# Mutating a minibinder against CcmA

The target is the bacterial cell shape determination protein CcmA.

Target sequence: MFQRTDTTTPTRSNHGGETIIAQGVKVEGDFTSDGNVVIEGEVTGNVQTSQHLHVGTSAKIRADVVAQDAVIAGEVRGNLSVTGKLDLLETSRVYGDISVHILSVAAGAQVNGKLTMSETDSSEQGNRREEKVRVEEKS

Starting binder: GSYSKYGSIMKLKISQDDVDKNGKPLKMRAKLEIDKKTKKILKLEFEMSGDIKKNYDKYQAFLRTVLQIAKNAQ

Backbone model:
């Protein structure tokens, strides 16, 4: 028997933990987490994490999604707001608007909605880089 | 403020539909309410069908999922 842990284990700025919503599990409501989230089941409502979101091939999400980074292999019906990188794998199906800084789309991914790419090297980055990559948009 | 009072409580319904060894339905459900400000669990209810002893591994997995959601919903 291990010693009883009390008590003064404050949550650090580390990951809050990993939440796995397994296949066959359905969550309805507004889900918020400070840790990594892996969804293989169904979620309806809202999903928010300050960390990484992985949506597996069998997952069905009817929710607006907010994450720092995301990898999507399943179905999302709702708006995706990803402050960093969004990877849409070949099996992904997204119905809704996407706001993202960096986007990777595999062949076969389906997106039905508006895509807006935000500039994360604006003042919210907080980290200054000497090399600045400009997107040339000339009409 | 009072304008956001509905958004200050996280309310989740968590369910899992499965089958037992004989192919009979196994339904597990939970209701979870958490005060977002205090991070206190206000409600945690479990409901299940089927024989818990015969399906203990599936029951444990469901409980772990619910408890992980509650722990990480901060």
């Amino acid at each position: 028997m291990f010693q009883r842990t009390d008590t003064t284990t404050p949550t650090r700025s580390n990951h809050g933990g990993e939440t796995i919503i397994a296949q066959g599990v359905k969550v309805e409501g507004d889900f918020t987490s400070d840790g990594n989230v892996v969804i293989e089941g169904e979620v309806t409502g809202n999903v928010q994490t300050s960390q990484h979101l992985h949506v597996g091939t069998s997952a069905k999400i009817r929710a607006d999604v907010v994450a720092q980074d995301a990898v999507i292999a399943g179905e999302v019906r709702g708006n995706l707001s990803v402050t960093g990188k969004l990877d849409l794998l070949e099996t992904s199906r997204v119905y809704g608007d996407i706001s993202v800084h960096i986007l990777s789309v595999a062949a076969g991914a389906q997106v039905n909605g508006k895509l807006t790419m935000s500039e994360t090297d604006s003042s919210e980055q907080g980290n200054r880089r000497e090399e600045k990559v400009r997107v040339e948009e000339k009409s | 403020g009072s304008y956001s009072k509905y958004g200050s409580i996280m309310k989740l319904k968590i369910s899992q539909d499965d089958v037992d060894k004989n192919g009979k339905p196994l339904k597990m459900r939970a209701k979870l309410e958490i005060d977002k400000k205090t991070k206190k669990i206000l409600k945690l209810e479990f409901e299940m069908s089927g024989d818990i002893k015969k399906n203990y591994d599936k029951y444990q997995a469901f409980l772990r999922t619910v408890l992980q959601i509650a722990k990480n919903a901060q």

All structures and binding outcomes here are computed predictions, not laboratory measurements.

## S15A/Q16E/N72D

The binder's Ser15 pairs backbones with target Lys26, and Gln16 touches target Gly24 and Val25. Its helical Asn72 touches target Gly17 and hydrogen-bonds to Thr19 and Ser33. Does S15A/Q16E/N72D improve predicted binding?

Result: No, it regresses. No reliable pose emerges. The added negative charges may be unfavorable, but their effects are not separated.

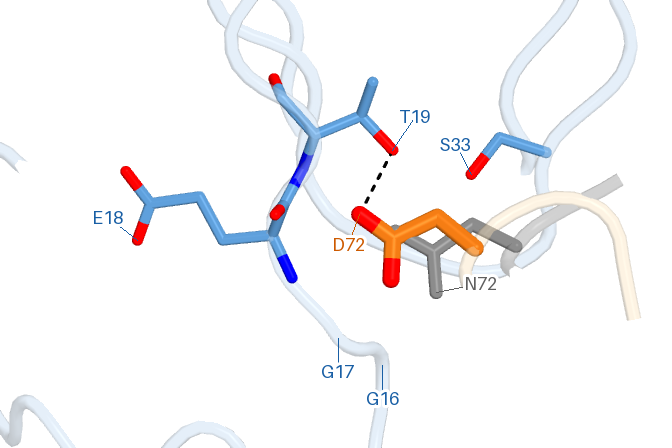
N72D near target Gly17, Thr19 and Ser33, with the old side chain gray, the new orange and target residues blue. Only one of the repeated predictions is pictured each time, with dashes for its possible hydrogen bonds; some don't hold up in repeat predictions, and the text doesn't count them.

## L12M/I14R/A73Q

The template, meaning the best design so far, is still the starting binder. Its Leu12 rests on target Gly29, Asp30 and Phe31, Ile14 on target Val27, and Ala73 grazes target Thr32. If only predicted gains merit synthesis, does L12M/I14R/A73Q qualify?

Result: No, predicted binding falls sharply. Its placement is uncertain. A charged arginine facing nonpolar Val27 is one suspect.

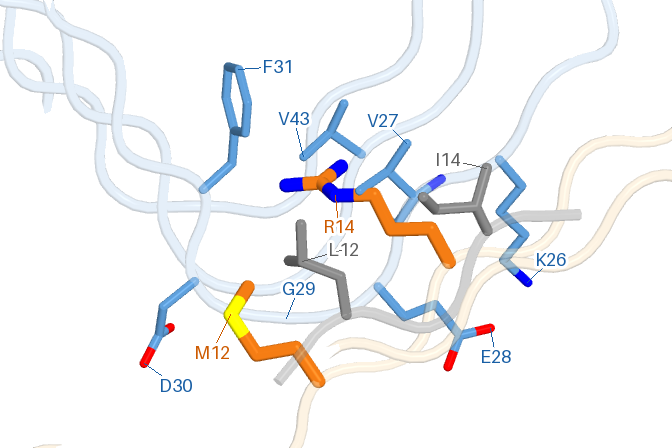
L12M/I14R overlaid on the earlier pose, beside target Val27 through Phe31.

## T65L

Thr65, in the binder's helix, contacts target Val25. Would T65L be expected to outcompete the template?

Result: Plausibly not; they look evenly matched. Leucine keeps that contact, and new ones between the binder's end and target Gly17 and Asp34 bring no evident benefit.

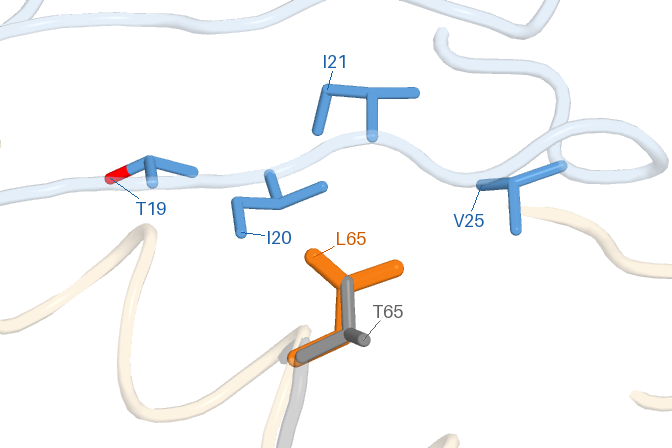
T65L near target Ile21 and Val25, with the old binder overlaid on the new pose.

## L12T

Leu12, in the binder's first strand, covers target Gly29 through Phe31. Can we order L12T without expecting to lose binding?

Result: Yes, predicted binding holds steady. Threonine and binder Lys11 both hydrogen-bond to the backbone of target Asp30, perhaps offsetting the lost packing.

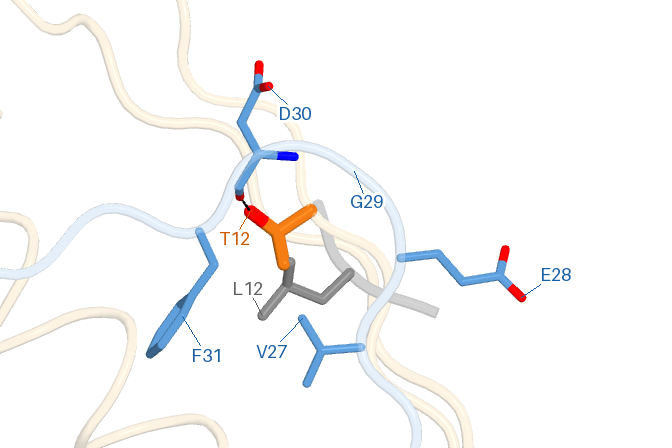
L12T beside target Asp30 and Phe31.

## M10Y

The binder's strand residue Met10 lies against target Phe31. Is M10Y a predicted improvement?

Result: No, a regression. Tyrosine meets target Asp30 and Thr32 instead, and binder Asn72 loses its bond to target Ser33. The rigid ring may fit less well than flexible methionine.

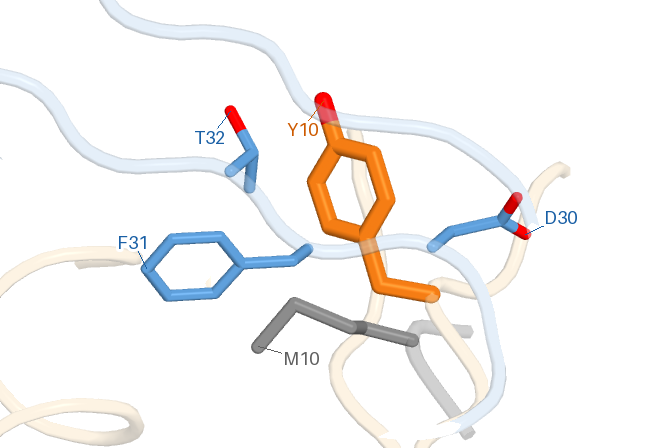
M10Y beside target Asp30, Phe31 and Thr32.

## Q16A

Gln16, on the same binder strand, touches target Gly24 and Val25. Does Q16A qualify as a computed gain?

Result: It doesn't; predicted binding is flat. Alanine still reaches Val25, suggesting that glutamine's amide adds little.

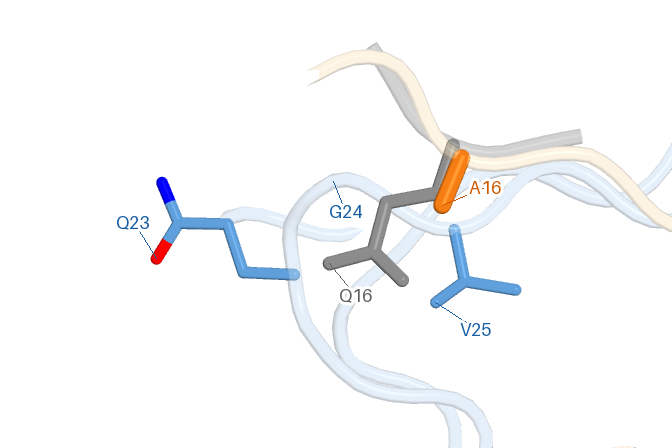
Q16A beside target Gly24 and Val25.

## N72S

The binder's Asn72 contacts target Gly17 and hydrogen-bonds to Thr19 and Ser33. Would N72S beat the template in predicted binding?

Result: Yes, plausibly it would, and it becomes the template. Serine keeps its bonds to both partners, while binder Ile69 gains target Ile21. A smaller side chain may let the helix settle closer.

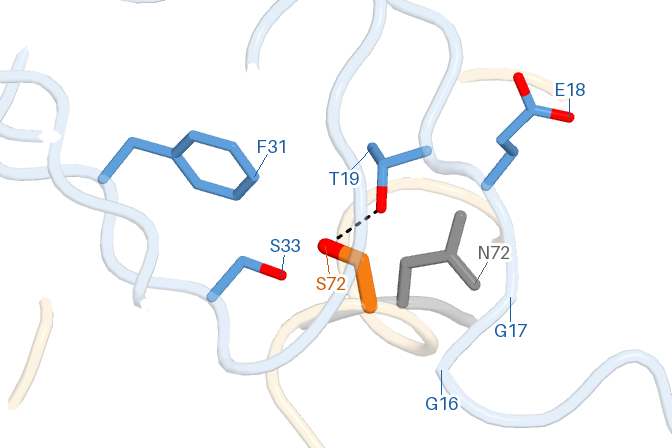
N72S near target Thr19 and Ser33.

## Q68V

Gln68, a turn earlier in the binder's helix, only brushes target Glu18, Thr19 and Ile20. Can we order Q68V without a predicted loss?

Result: Yes, predicted binding improves greatly, and the mutation is kept. Val68, Ile69 and Ser72 all now meet target Ile20, and Ser72 trades its bond to target Thr19 for another to Ser33. Nonpolar valine probably helps bury Ile20 better than an amide could.

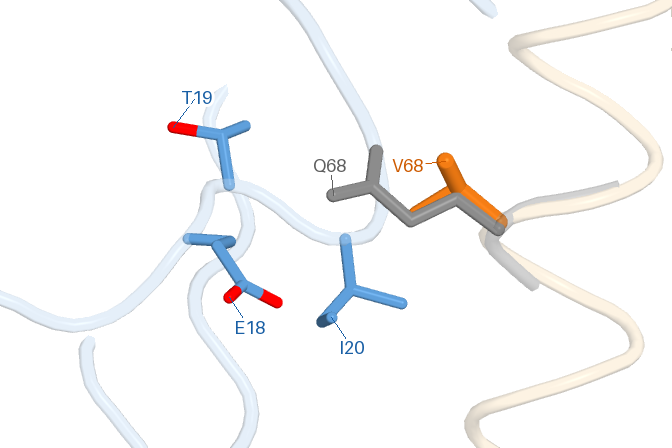
Q68V beside target Glu18, Thr19 and Ile20.

## K13R

The binder's Lys13 pairs backbones with target Glu28. Does K13R improve modelled binding?

Result: No, it is neither better nor worse. Arginine preserves both the charge and the backbone bond.

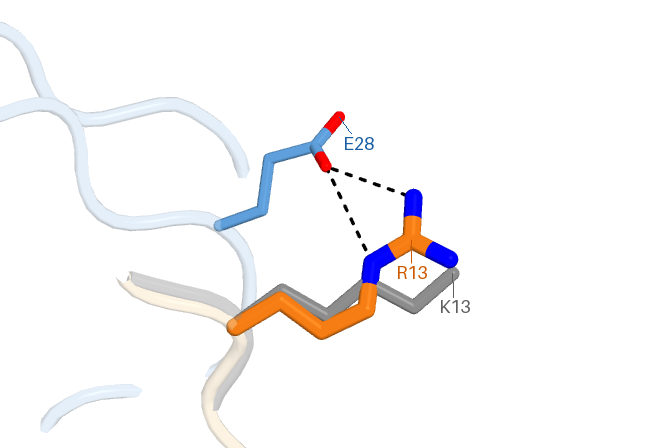
K13R opposite target Glu28.

## K13P/S15V/K39V

The binder's Lys13 and Ser15 pair with target Glu28 and Lys26, and its loop residue Lys39 forms a salt bridge with target Asp34. Does K13P/S15V/K39V earn a place among predicted gains?

Result: No, predicted binding drops steeply. The candidate has no dependable pose. Proline lacks the backbone NH used in strand pairing and valine cannot form a salt bridge; either could matter.

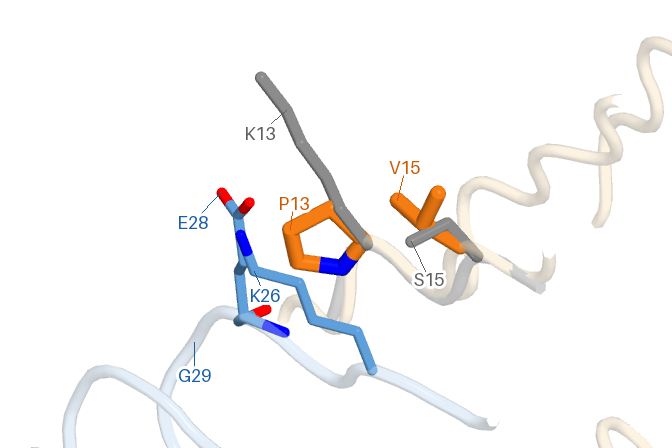
K13P and S15V overlaid on the earlier pose, opposite target Lys26 and Glu28.

## K13T/S15T/S72R

Along with those strand-pairing residues, this candidate changes binder Ser72, which touches target Ile20 and bonds to Ser33. Would K13T/S15T/S72R be expected to outcompete the template?

Result: No, it would plausibly lose by far. Strand pairing survives, but Arg72 retains only the backbone bond to Ser33, and Lys39's salt bridge disappears. Arginine's bulk is a possible cause, though not isolated.

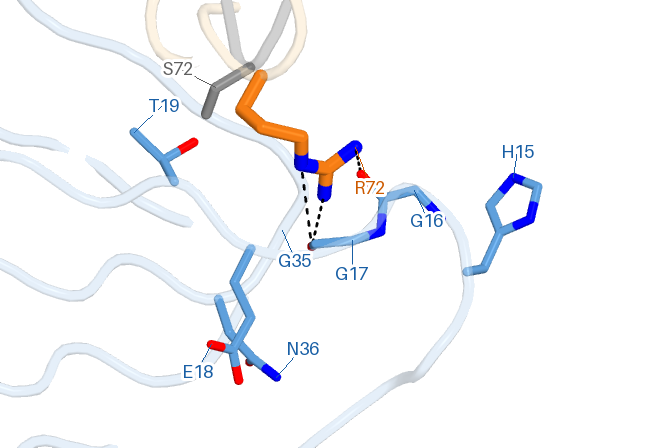
S72R near target Gly17, Thr19 and Asn36.

## S72M

The binder's Ser72 sits against target Ile20, hydrogen-bonded to Ser33. Is S72M safe to order, judging by predicted binding?

Result: No, a large drop is predicted. Methionine reaches target Thr19, Ile21, Phe31 and Val37, but loses serine's side-chain bond, and both it and binder Ile69 are off Ile20. The new packing apparently cannot replace the compact fit.

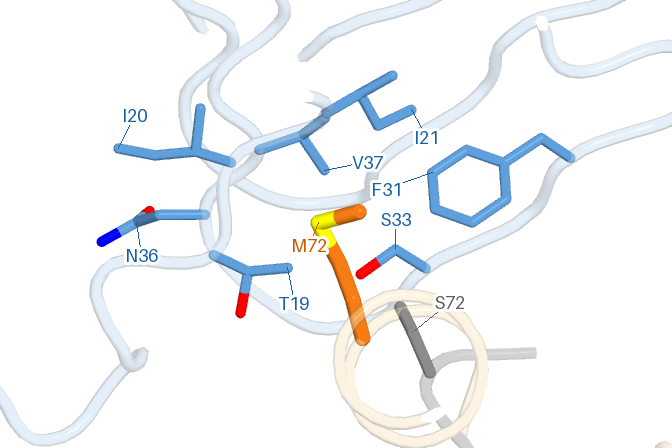
S72M among target Thr19, Ile21, Phe31 and Val37.

## K13R/K31P/L63I

The binder's Lys13 pairs with target Glu28; its Lys31, in the second strand, and helical Leu63 make no lasting target contact. Is K13R/K31P/L63I a predicted improvement?

Result: Yes, and all three mutations enter the template. The contacts do not explain it. K13R alone was neutral, so the other changes or the combination may act through the binder's fold.

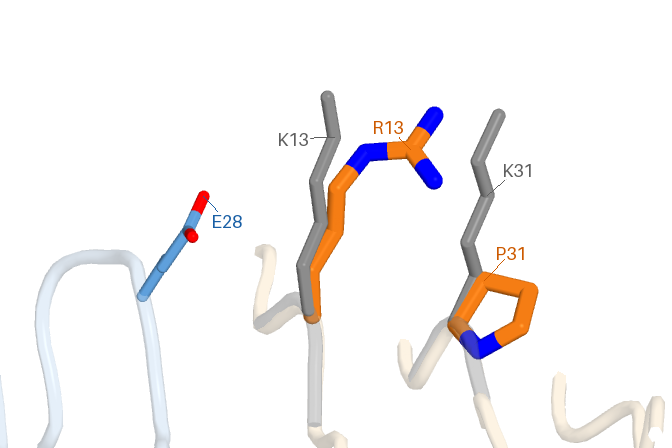
K13R and K31P, with target Glu28.

## Q16H

The binder's Gln16 now touches target Val25. On a budget reserved for predicted gains, does Q16H qualify?

Result: It doesn't; predicted binding stays level. Histidine contacts target Gly24 and bonds to its backbone, but this position again seems tolerant.

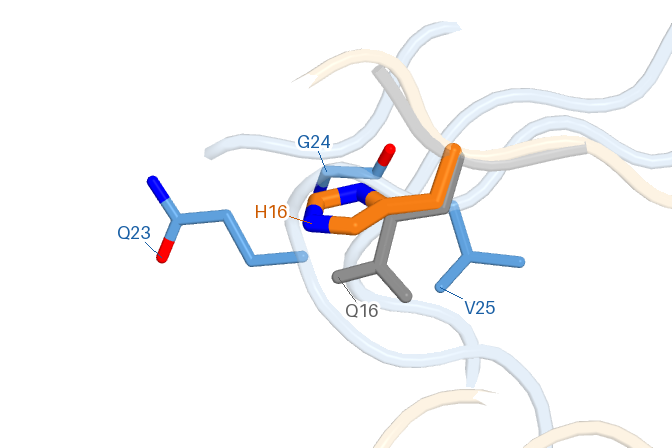
Q16H beside target Gly24 and Val25.

## L12N

The binder's Leu12 now spans target Val27, Gly29, Asp30 and Phe31. Would L12N outcompete the template in the model?

Result: No, it would plausibly lose heavily. No convincing pose is found. Asparagine may be too polar here; threonine, tolerated on an earlier template, offers a methyl group and strand-favoring branching.

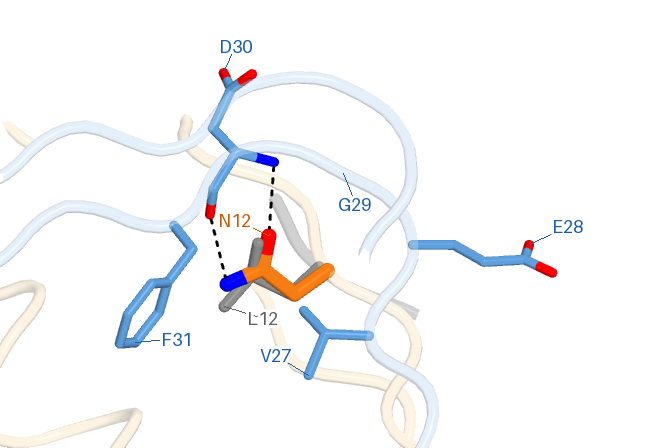
L12N at target Val27 through Phe31.

## R13L

The binder's Arg13 pairs backbones with target Glu28. Can we order R13L without expecting weaker binding?

Result: Yes, predicted binding holds. Leucine keeps the pairing and leans on Glu28, though binder Gln16 leaves target Val25. Positive charge appears dispensable here.

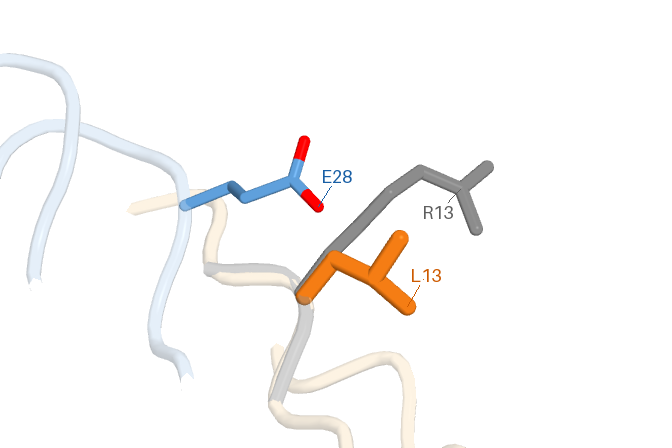
R13L opposite target Glu28.

## R13K/S49D/S72N

The binder's Arg13 pairs with target Glu28, its loop residue Ser49 has no stable target contact, and Ser72 meets target Ile20 and Ser33. Does R13K/S49D/S72N improve predicted binding?

Result: No, it is a large regression. Asn72 returns to target Gly17 and Thr19, while binder Val68 loses target Ile20, Leu12 loses target Val27, and Lys39's salt bridge breaks. This fits a preference for serine at 72, though S49D could contribute.

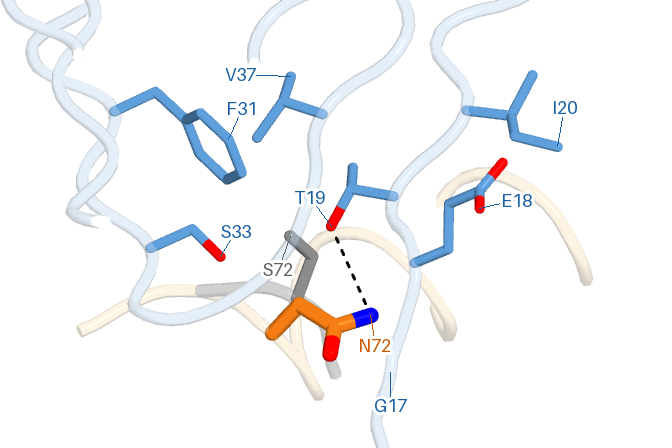
S72N near target Thr19, Ile20 and Ser33.

## What CcmA wants from a binder

The best design carries K13R/K31P/L63I/Q68V/N72S and is predicted to bind far better than the start.

Final binder: GSYSKYGSIMKLRISQDDVDKNGKPLKMRAPLEIDKKTKKILKLEFEMSGDIKKNYDKYQAFIRTVLVIAKSAQ

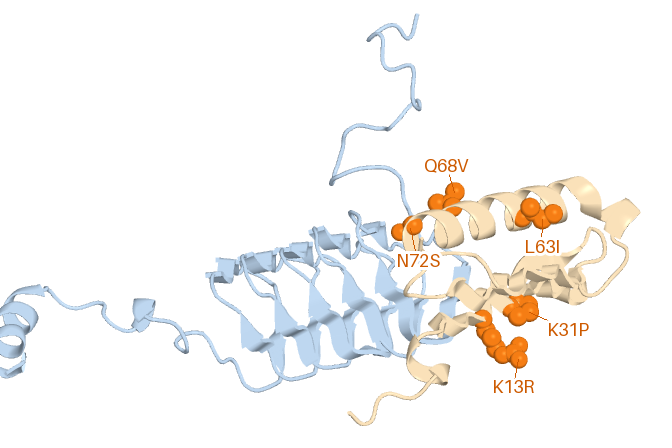
The final complex, target pale blue and binder pale orange, with mutated side chains as orange spheres.

The predictions favor a binder strand paired through positions 13 and 15 with target Glu28 and Lys26. Lysine, arginine and leucine all serve at 13, and 16 is also forgiving. Nonpolar Leu12 and Ile14 cover target Val27, with Leu12 extending to Phe31.

On the helix, they favor compact, nonpolar Val68 beside Ile69 at target Ile20, and small, polar Ser72 bonded to target Ser33. The best design also keeps Lys39's salt bridge to target Asp34.

They disfavor larger residues at 72, asparagine at 12 and tyrosine at 10. Proline at 13 and arginine at 14 also look risky, although both appear only alongside other mutations.